# Reading the interface between a minibinder and CcmA

The starting design is a 91-residue minibinder that lies along the strands and loops of the cell shape determination protein CcmA, from Alphaproteobacteria. All structures and changes in binding described here are computed, not measured.

Target sequence: MAEDKISILLSDVSIEGDLVEKDKIIVDAKISGDIKADDIEAHSNSSITGNITSKNAALGGKLKGNVNSDKIKIQKTAEIEGVLSQKTLAIEEGAKLKIKTETIK

Starting design: GPRRIARTLKTSAGPVPVVVEVDTDDVDVDVEHTEKDGKLRVVVRFVDKKGKDGKPKTYPFAVTMPPENAAKRLIVYELRDGAPSIRVEER

One binder strand pairs with the target, with Ala62 and Thr64 making backbone hydrogen bonds to target Glu16 and Ser14. On either side, binder Phe61 and Met65 rest against hydrophobic side chains. Binder Pro66, Asn69 and Arg73 gather around target Asp12, while binder Arg41 and Glu78 form salt bridges with target Glu16 and Lys5. Each trial makes substitutions in the best design so far and is judged against it.

## The pairing strand and its neighbors

Trial 1 is A62S+R73Y. Binder Ala62 lies against target Glu16, and binder Arg73 touches target Leu10 while pairing with target Asp12. Predicted affinity following these substitutions turns out lower. Ser62 adds a hydrogen bond to Glu16, and binder Ile86 gains contacts with target Ser7 and Leu9, but Tyr73 keeps only Leu10. Losing the salt bridge may outweigh the gains.

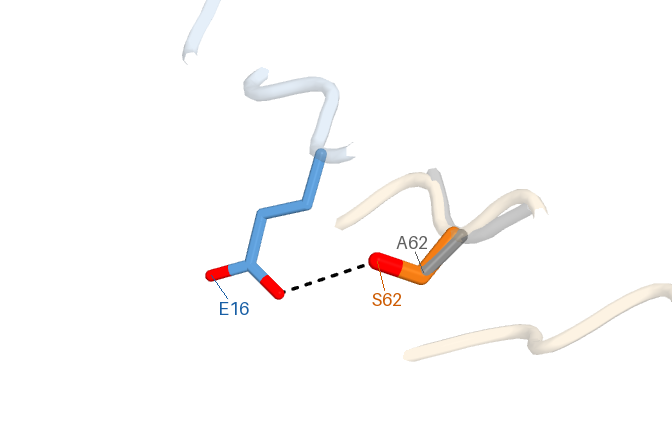
A62S beside target Glu16, with the old side chain in gray, the new one in orange and the target in blue. Only one of the repeated predictions is pictured each time, with dashes for its possible hydrogen bonds; the description keeps to bonds found in a majority of the models.

Trial 2 is F61L+N69I+I86M+V88L. Binder Phe61 covers target Ile15, Gly17 and Leu19, binder Asn69 hydrogen-bonds to target Asp12, and Ile86 and Val88 only graze the target. Incorporating the set is predicted to reduce affinity. Leu61 gives up Ile15, which Met86 picks up, and Ile69 trades its hydrogen bond for contact with target Leu10. Binder Arg73 and Glu78 lose their salt bridges, so the new nonpolar contacts may not repay the polar ones lost.

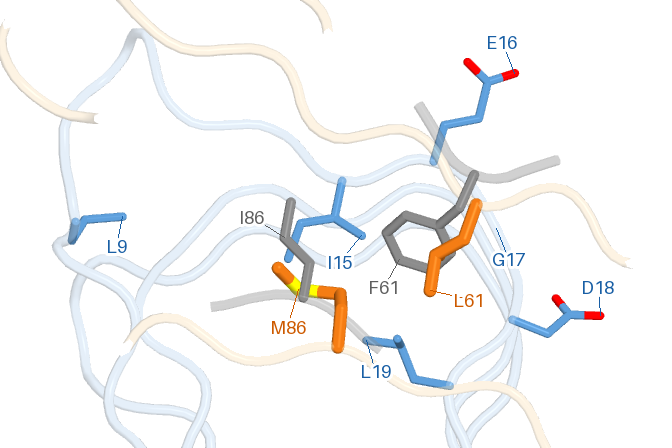
F61L and I86M, with target Leu9 and Ile15 through Leu19.

Trial 3, F61R+N69Y+E78W, changes the same phenylalanine and asparagine, along with the glutamate paired with target Lys5. With these present, the binder's hold is expected to loosen greatly. No reliable bound arrangement emerges, so there are no new contacts to read. A charge beside hydrophobic residues and bulky rings replacing polar partners are both plausible costs.

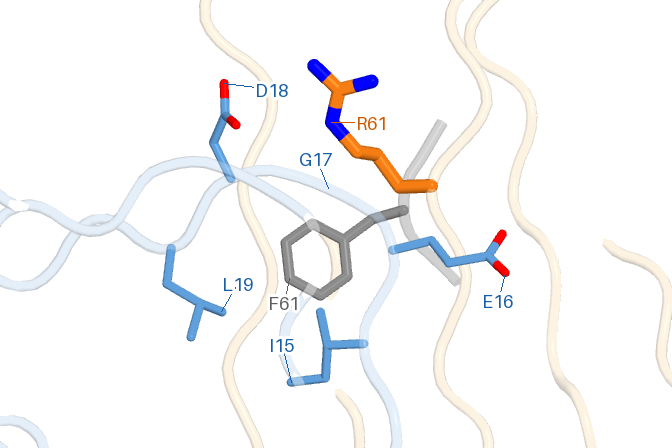
F61R, with target Ile15, Gly17 and Leu19.

Trial 4 is V63R+A83T+P84L+R87L. Binder Val63 skims target Val13 through Ile15, binder Ala83 and, more faintly, Pro84 touch target Val20, and binder Arg87 has no lasting partner. Computed affinity turns out far lower, and the binder's placement becomes uncertain. A long, charged arginine may fit poorly beside the paired strands, though its effect cannot be separated from the others.

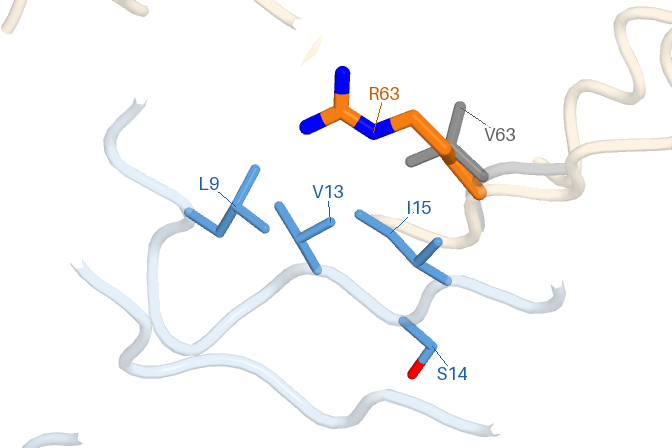
V63R, with target Leu9, Val13, Ser14 and Ile15.

Trial 5 is R41K+F61H+V88W+E90I. Binder Arg41 pairs with target Glu16, binder Phe61 covers its hydrophobic patch, and binder Val88 and Glu90 brush target Ile8 and Leu10. Incorporating these substitutions reduces predicted affinity. His61 touches target Gly17 and hydrogen-bonds to the backbone of target Asp18, but the other new residues find no stable partner. Lysine keeps arginine's charge without keeping its salt bridge, which may contribute to the decline.

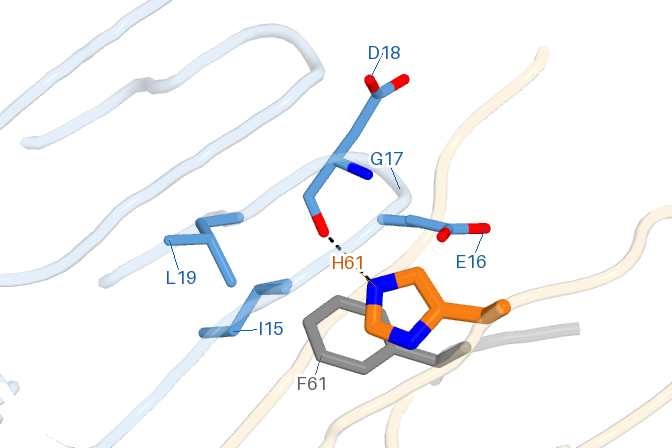
F61H, with target Ile15 through Leu19.

## Around the target's Asp12 loop

Trial 6 is P66S+E78Q+V88S+E90V. Binder Pro66 rests on target Asp12, binder Glu78 pairs with target Lys5, and binder Val88 and Glu90 sit at the fringe. With this set in place, the modelled hold loosens sharply, leaving no dependable picture of the complex. Proline restricts the backbone, so serine might let the end of the pairing strand move too freely.

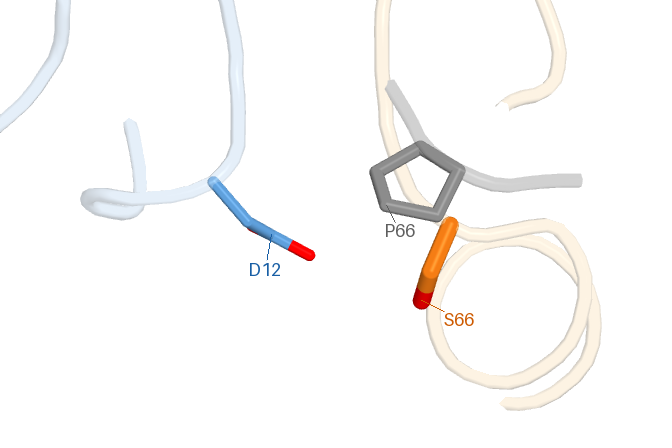
P66S, with target Asp12.

Trial 7 is R73K+R80K. Binder Arg73 engages target Leu10 and Asp12, whereas binder Arg80 sits near the like charge of target Lys5. Predicted affinity turns out much lower, and the binder cannot be placed with certainty. Both charges are preserved, which suggests that arginine's reach or its flat, hydrogen-bonding tip matters at one or both positions.

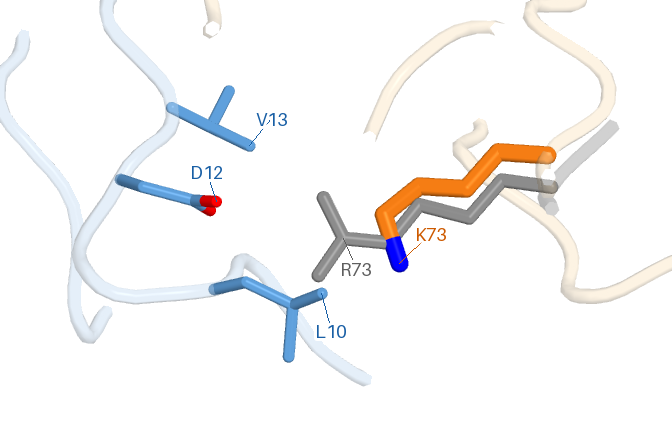
R73K, with target Leu10, Asp12 and Val13.

Trial 8 is V63Y+M65D. Binder Val63 lightly meets the target strand, and binder Met65 leans on target Val13. Incorporating the pair is expected to reduce affinity severely. The bound geometry is unresolved, but aspartate would plausibly suit neither the nonpolar Val13 nor the acidic target Asp12, and tyrosine may crowd the strand. The starting design remains the best design so far.

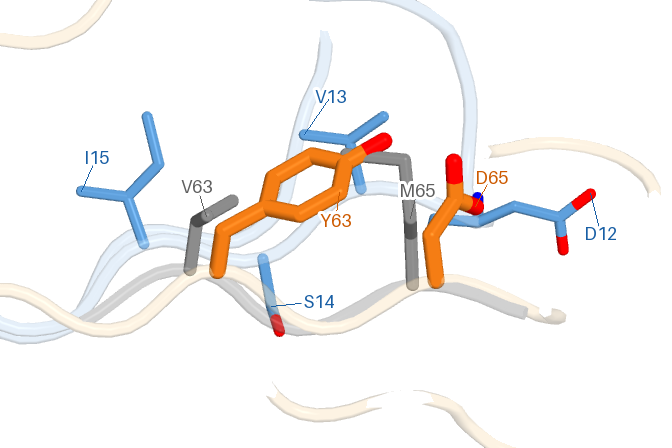
V63Y and M65D, with target Asp12 through Ile15.

## The side facing target Asp18 to Glu21

Trial 9 is Y77F+E78R+I86A. Binder Tyr77 has no regular target contact, Glu78 pairs with target Lys5, and binder Ile86 grazes several target residues, including Ile15 and Glu21. With these substitutions present, the predicted hold tightens, and all are carried forward. Arg78 forms a salt bridge with Glu21, binder Ser85 settles against the same residue, and Ala86 makes only faint contacts. The charge reversal probably finds a more useful partner, and the smaller alanine may ease the fit.

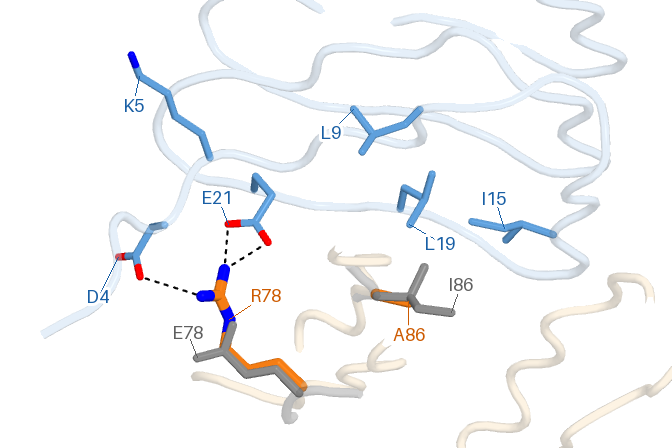
I86A and E78R, with target Lys5, Ile15, Leu19 and Glu21.

Trial 10 is T24S+F61Q. Binder Thr24 is in a loop with no persistent target contact, while binder Phe61 now covers target Ile15 and Gly17 through Leu19. Computed affinity turns out higher, and both substitutions are kept. Gln61 exchanges that packing for a hydrogen bond to the backbone of target Asp18, and binder Pro84 closes onto target Asp18 and Val20. His61 bonded to the same backbone in trial 5, so the closer seating of Pro84 may matter as much as the bond.

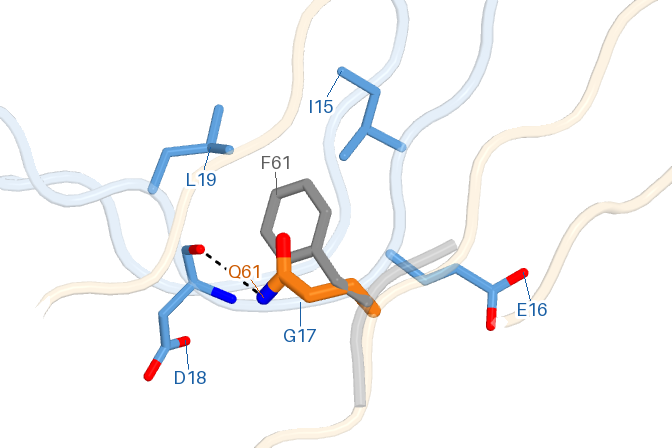
F61Q, with target Ile15 through Leu19.

Trial 11 is M65Y+R78E+A83G. Binder Met65, Arg78 and Ala83 meet target Val13, Glu21 and Val20, respectively. Incorporating the set greatly reduces modelled affinity. Tyr65 still reaches Val13, but Glu78 loses the salt bridge and Gly83 scarcely meets Val20. Binder Pro84 loses its packing too, and a salt bridge that binder Arg80 has by now formed with target Asp4 breaks. This whole flank appears to let go.

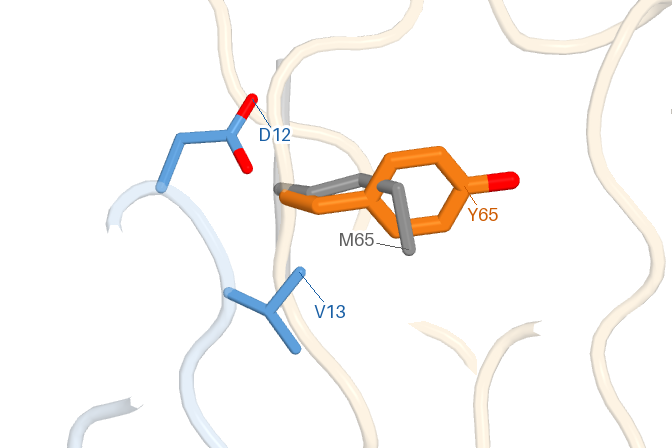
M65Y, with target Asp12 and Val13.

## The pairing strand and the scaffold behind it

Trial 12 is F46M+V47T+G51P+P67V. None of these binder residues consistently touches the target: Phe46 and Val47 lie in a strand, Gly51 in a loop and Pro67 in the helix. With the set present, the hold is predicted to tighten, and this becomes the best design so far. The new residues also stay clear of the target, so contacts do not explain the gain. A subtle adjustment of the fold is possible.

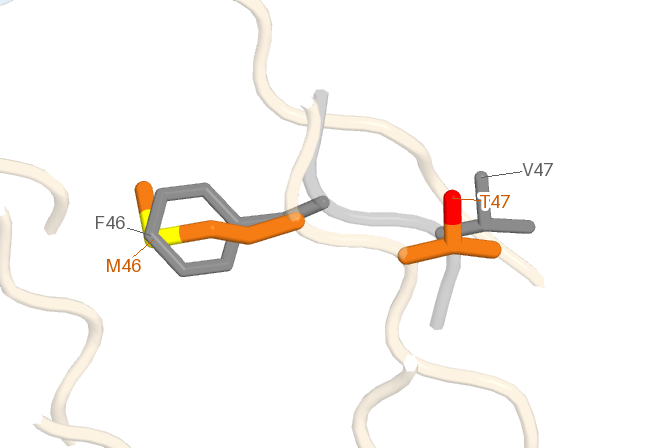
F46M and V47T, with no target residue near enough to be drawn.

Trial 13 is Q61N+T64M+S85R. Binder Gln61 and Thr64 bond to the backbone of target Asp18 and Ser14, and binder Ser85 now both touches and hydrogen-bonds to target Glu21. Predicted affinity turns out far lower. Yet Asn61 bonds to the backbone of target Glu16 and Asp18, Met64 adds packing against Ser14, and Arg85 forms a salt bridge with Glu21. Binder Glu90 loses a contact with target Leu10, but that hardly explains so large a drop. Attractive individual contacts do not guarantee a better design.

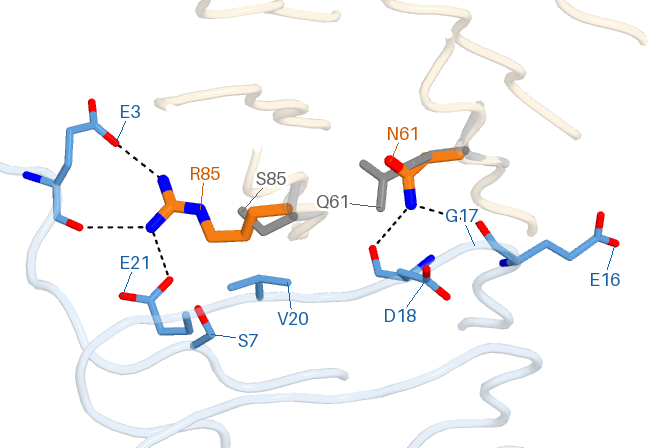
S85R and Q61N, with target Glu16, Asp18 and Glu21.

## The arginines and the C-terminal strand

Trial 14 is R41H+R73K+R78Y+R87V. Binder Arg41, Arg73 and Arg78 pair with target Glu16, Asp12 and Glu21, while binder Arg87 skims target Ile6 and Ser7. Incorporating these substitutions is expected to reduce affinity steeply. Lys73 retains target Leu10 and Val87 rests on Ser7, but those salt bridges vanish, as does the one from binder Arg80. The likely cost is an acidic surface left without its partners.

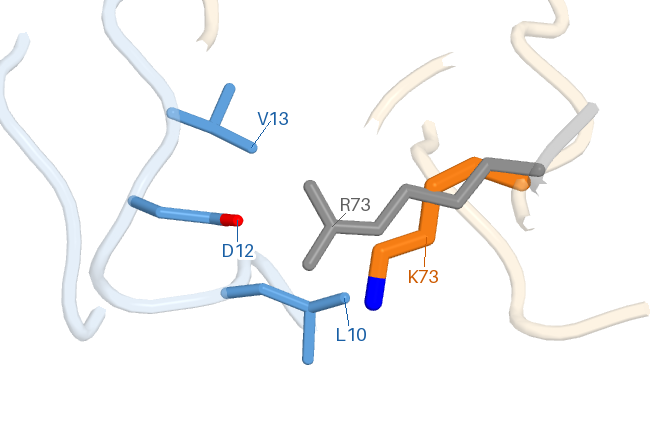
R73K, with target Leu10, Asp12 and Val13.

Trial 15 is A86E+V88E. In the best design so far, binder Ala86 sits against target Ile15, and binder Val88 against target Leu10 and Val13. With both glutamates present, the computed hold loosens dramatically. Those contacts disappear, Glu86 only brushes target Glu21, and binder Arg73, Arg80 and Pro84 lose contacts as well. Carboxylates are costly to remove from water, so they probably suit this hydrophobic patch poorly, especially with target acids nearby.

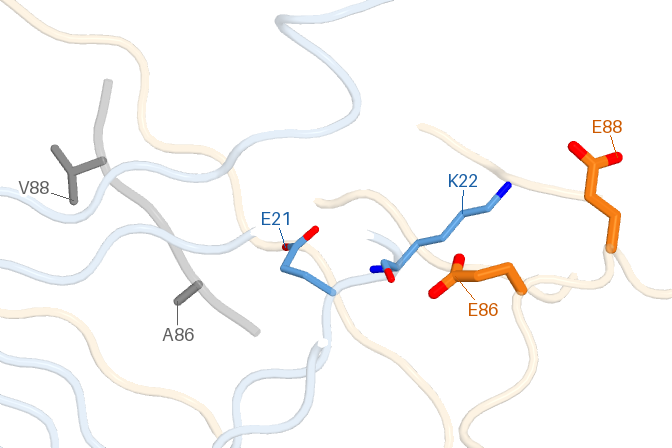
A86E and V88E, with target Glu21 and Lys22 and the old binder laid onto the new pose.

Trial 16 is R41H+R78T+V88W. The two binder arginines pair with target Glu16 and Glu21, and binder Val88 touches target Leu10 and Val13. Modelled affinity turns out much lower. Trp88 spreads over target Leu9, Val13 and Ile15, but binder Ala86 loses Ile15, His41 and Thr78 find no lasting partners, and binder Arg80 parts from target Asp4. A larger hydrophobic side chain apparently cannot make up for the missing salt bridges.

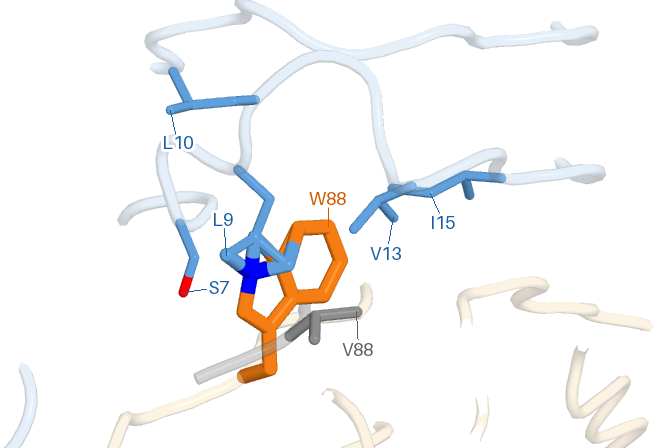
V88W, with target Leu9, Leu10, Val13 and Ile15.

## The whole interface

The best design overall comes from trial 12 and carries T24S+F46M+V47T+G51P+F61Q+P67V+Y77F+E78R+I86A. It is predicted to bind far better than the starting design, and its interface is modelled with confidence.

Final design: GPRRIARTLKTSAGPVPVVVEVDSDDVDVDVEHTEKDGKLRVVVRMTDKKPKDGKPKTYPQAVTMPVENAAKRLIVFRLRDGAPSARVEER

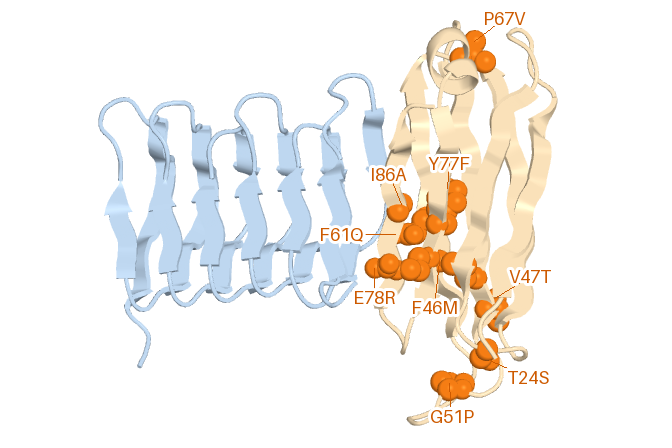
The final complex, with the target in pale blue, the binder in pale orange and side chains that differ from the start as orange spheres.

Because substitutions always come in groups here, preferences at single positions remain inferences. The predictions favor a binder strand paired with target Glu16 and Ser14 through positions 62 and 64, with a neutral, polar glutamine at 61 reaching the backbone of target Asp18. They favor arginines at binder positions 41, 73, 78 and 80, facing target Glu16, Asp12, Glu21 and Asp4. Binder Pro66 and Asn69 add to the contact with Asp12, and binder Ser85 to that with Glu21.

Elsewhere they favor nonpolar side chains of modest size: binder Met65, Ala86 and Val88 against target Leu10, Val13 and Ile15, and binder Ala83 and Pro84 against target Val20. They argue against replacing the paired arginines, even with lysine, against bulky residues at binder positions 63 and 88, and against acidic ones at 65, 78, 86 and 88.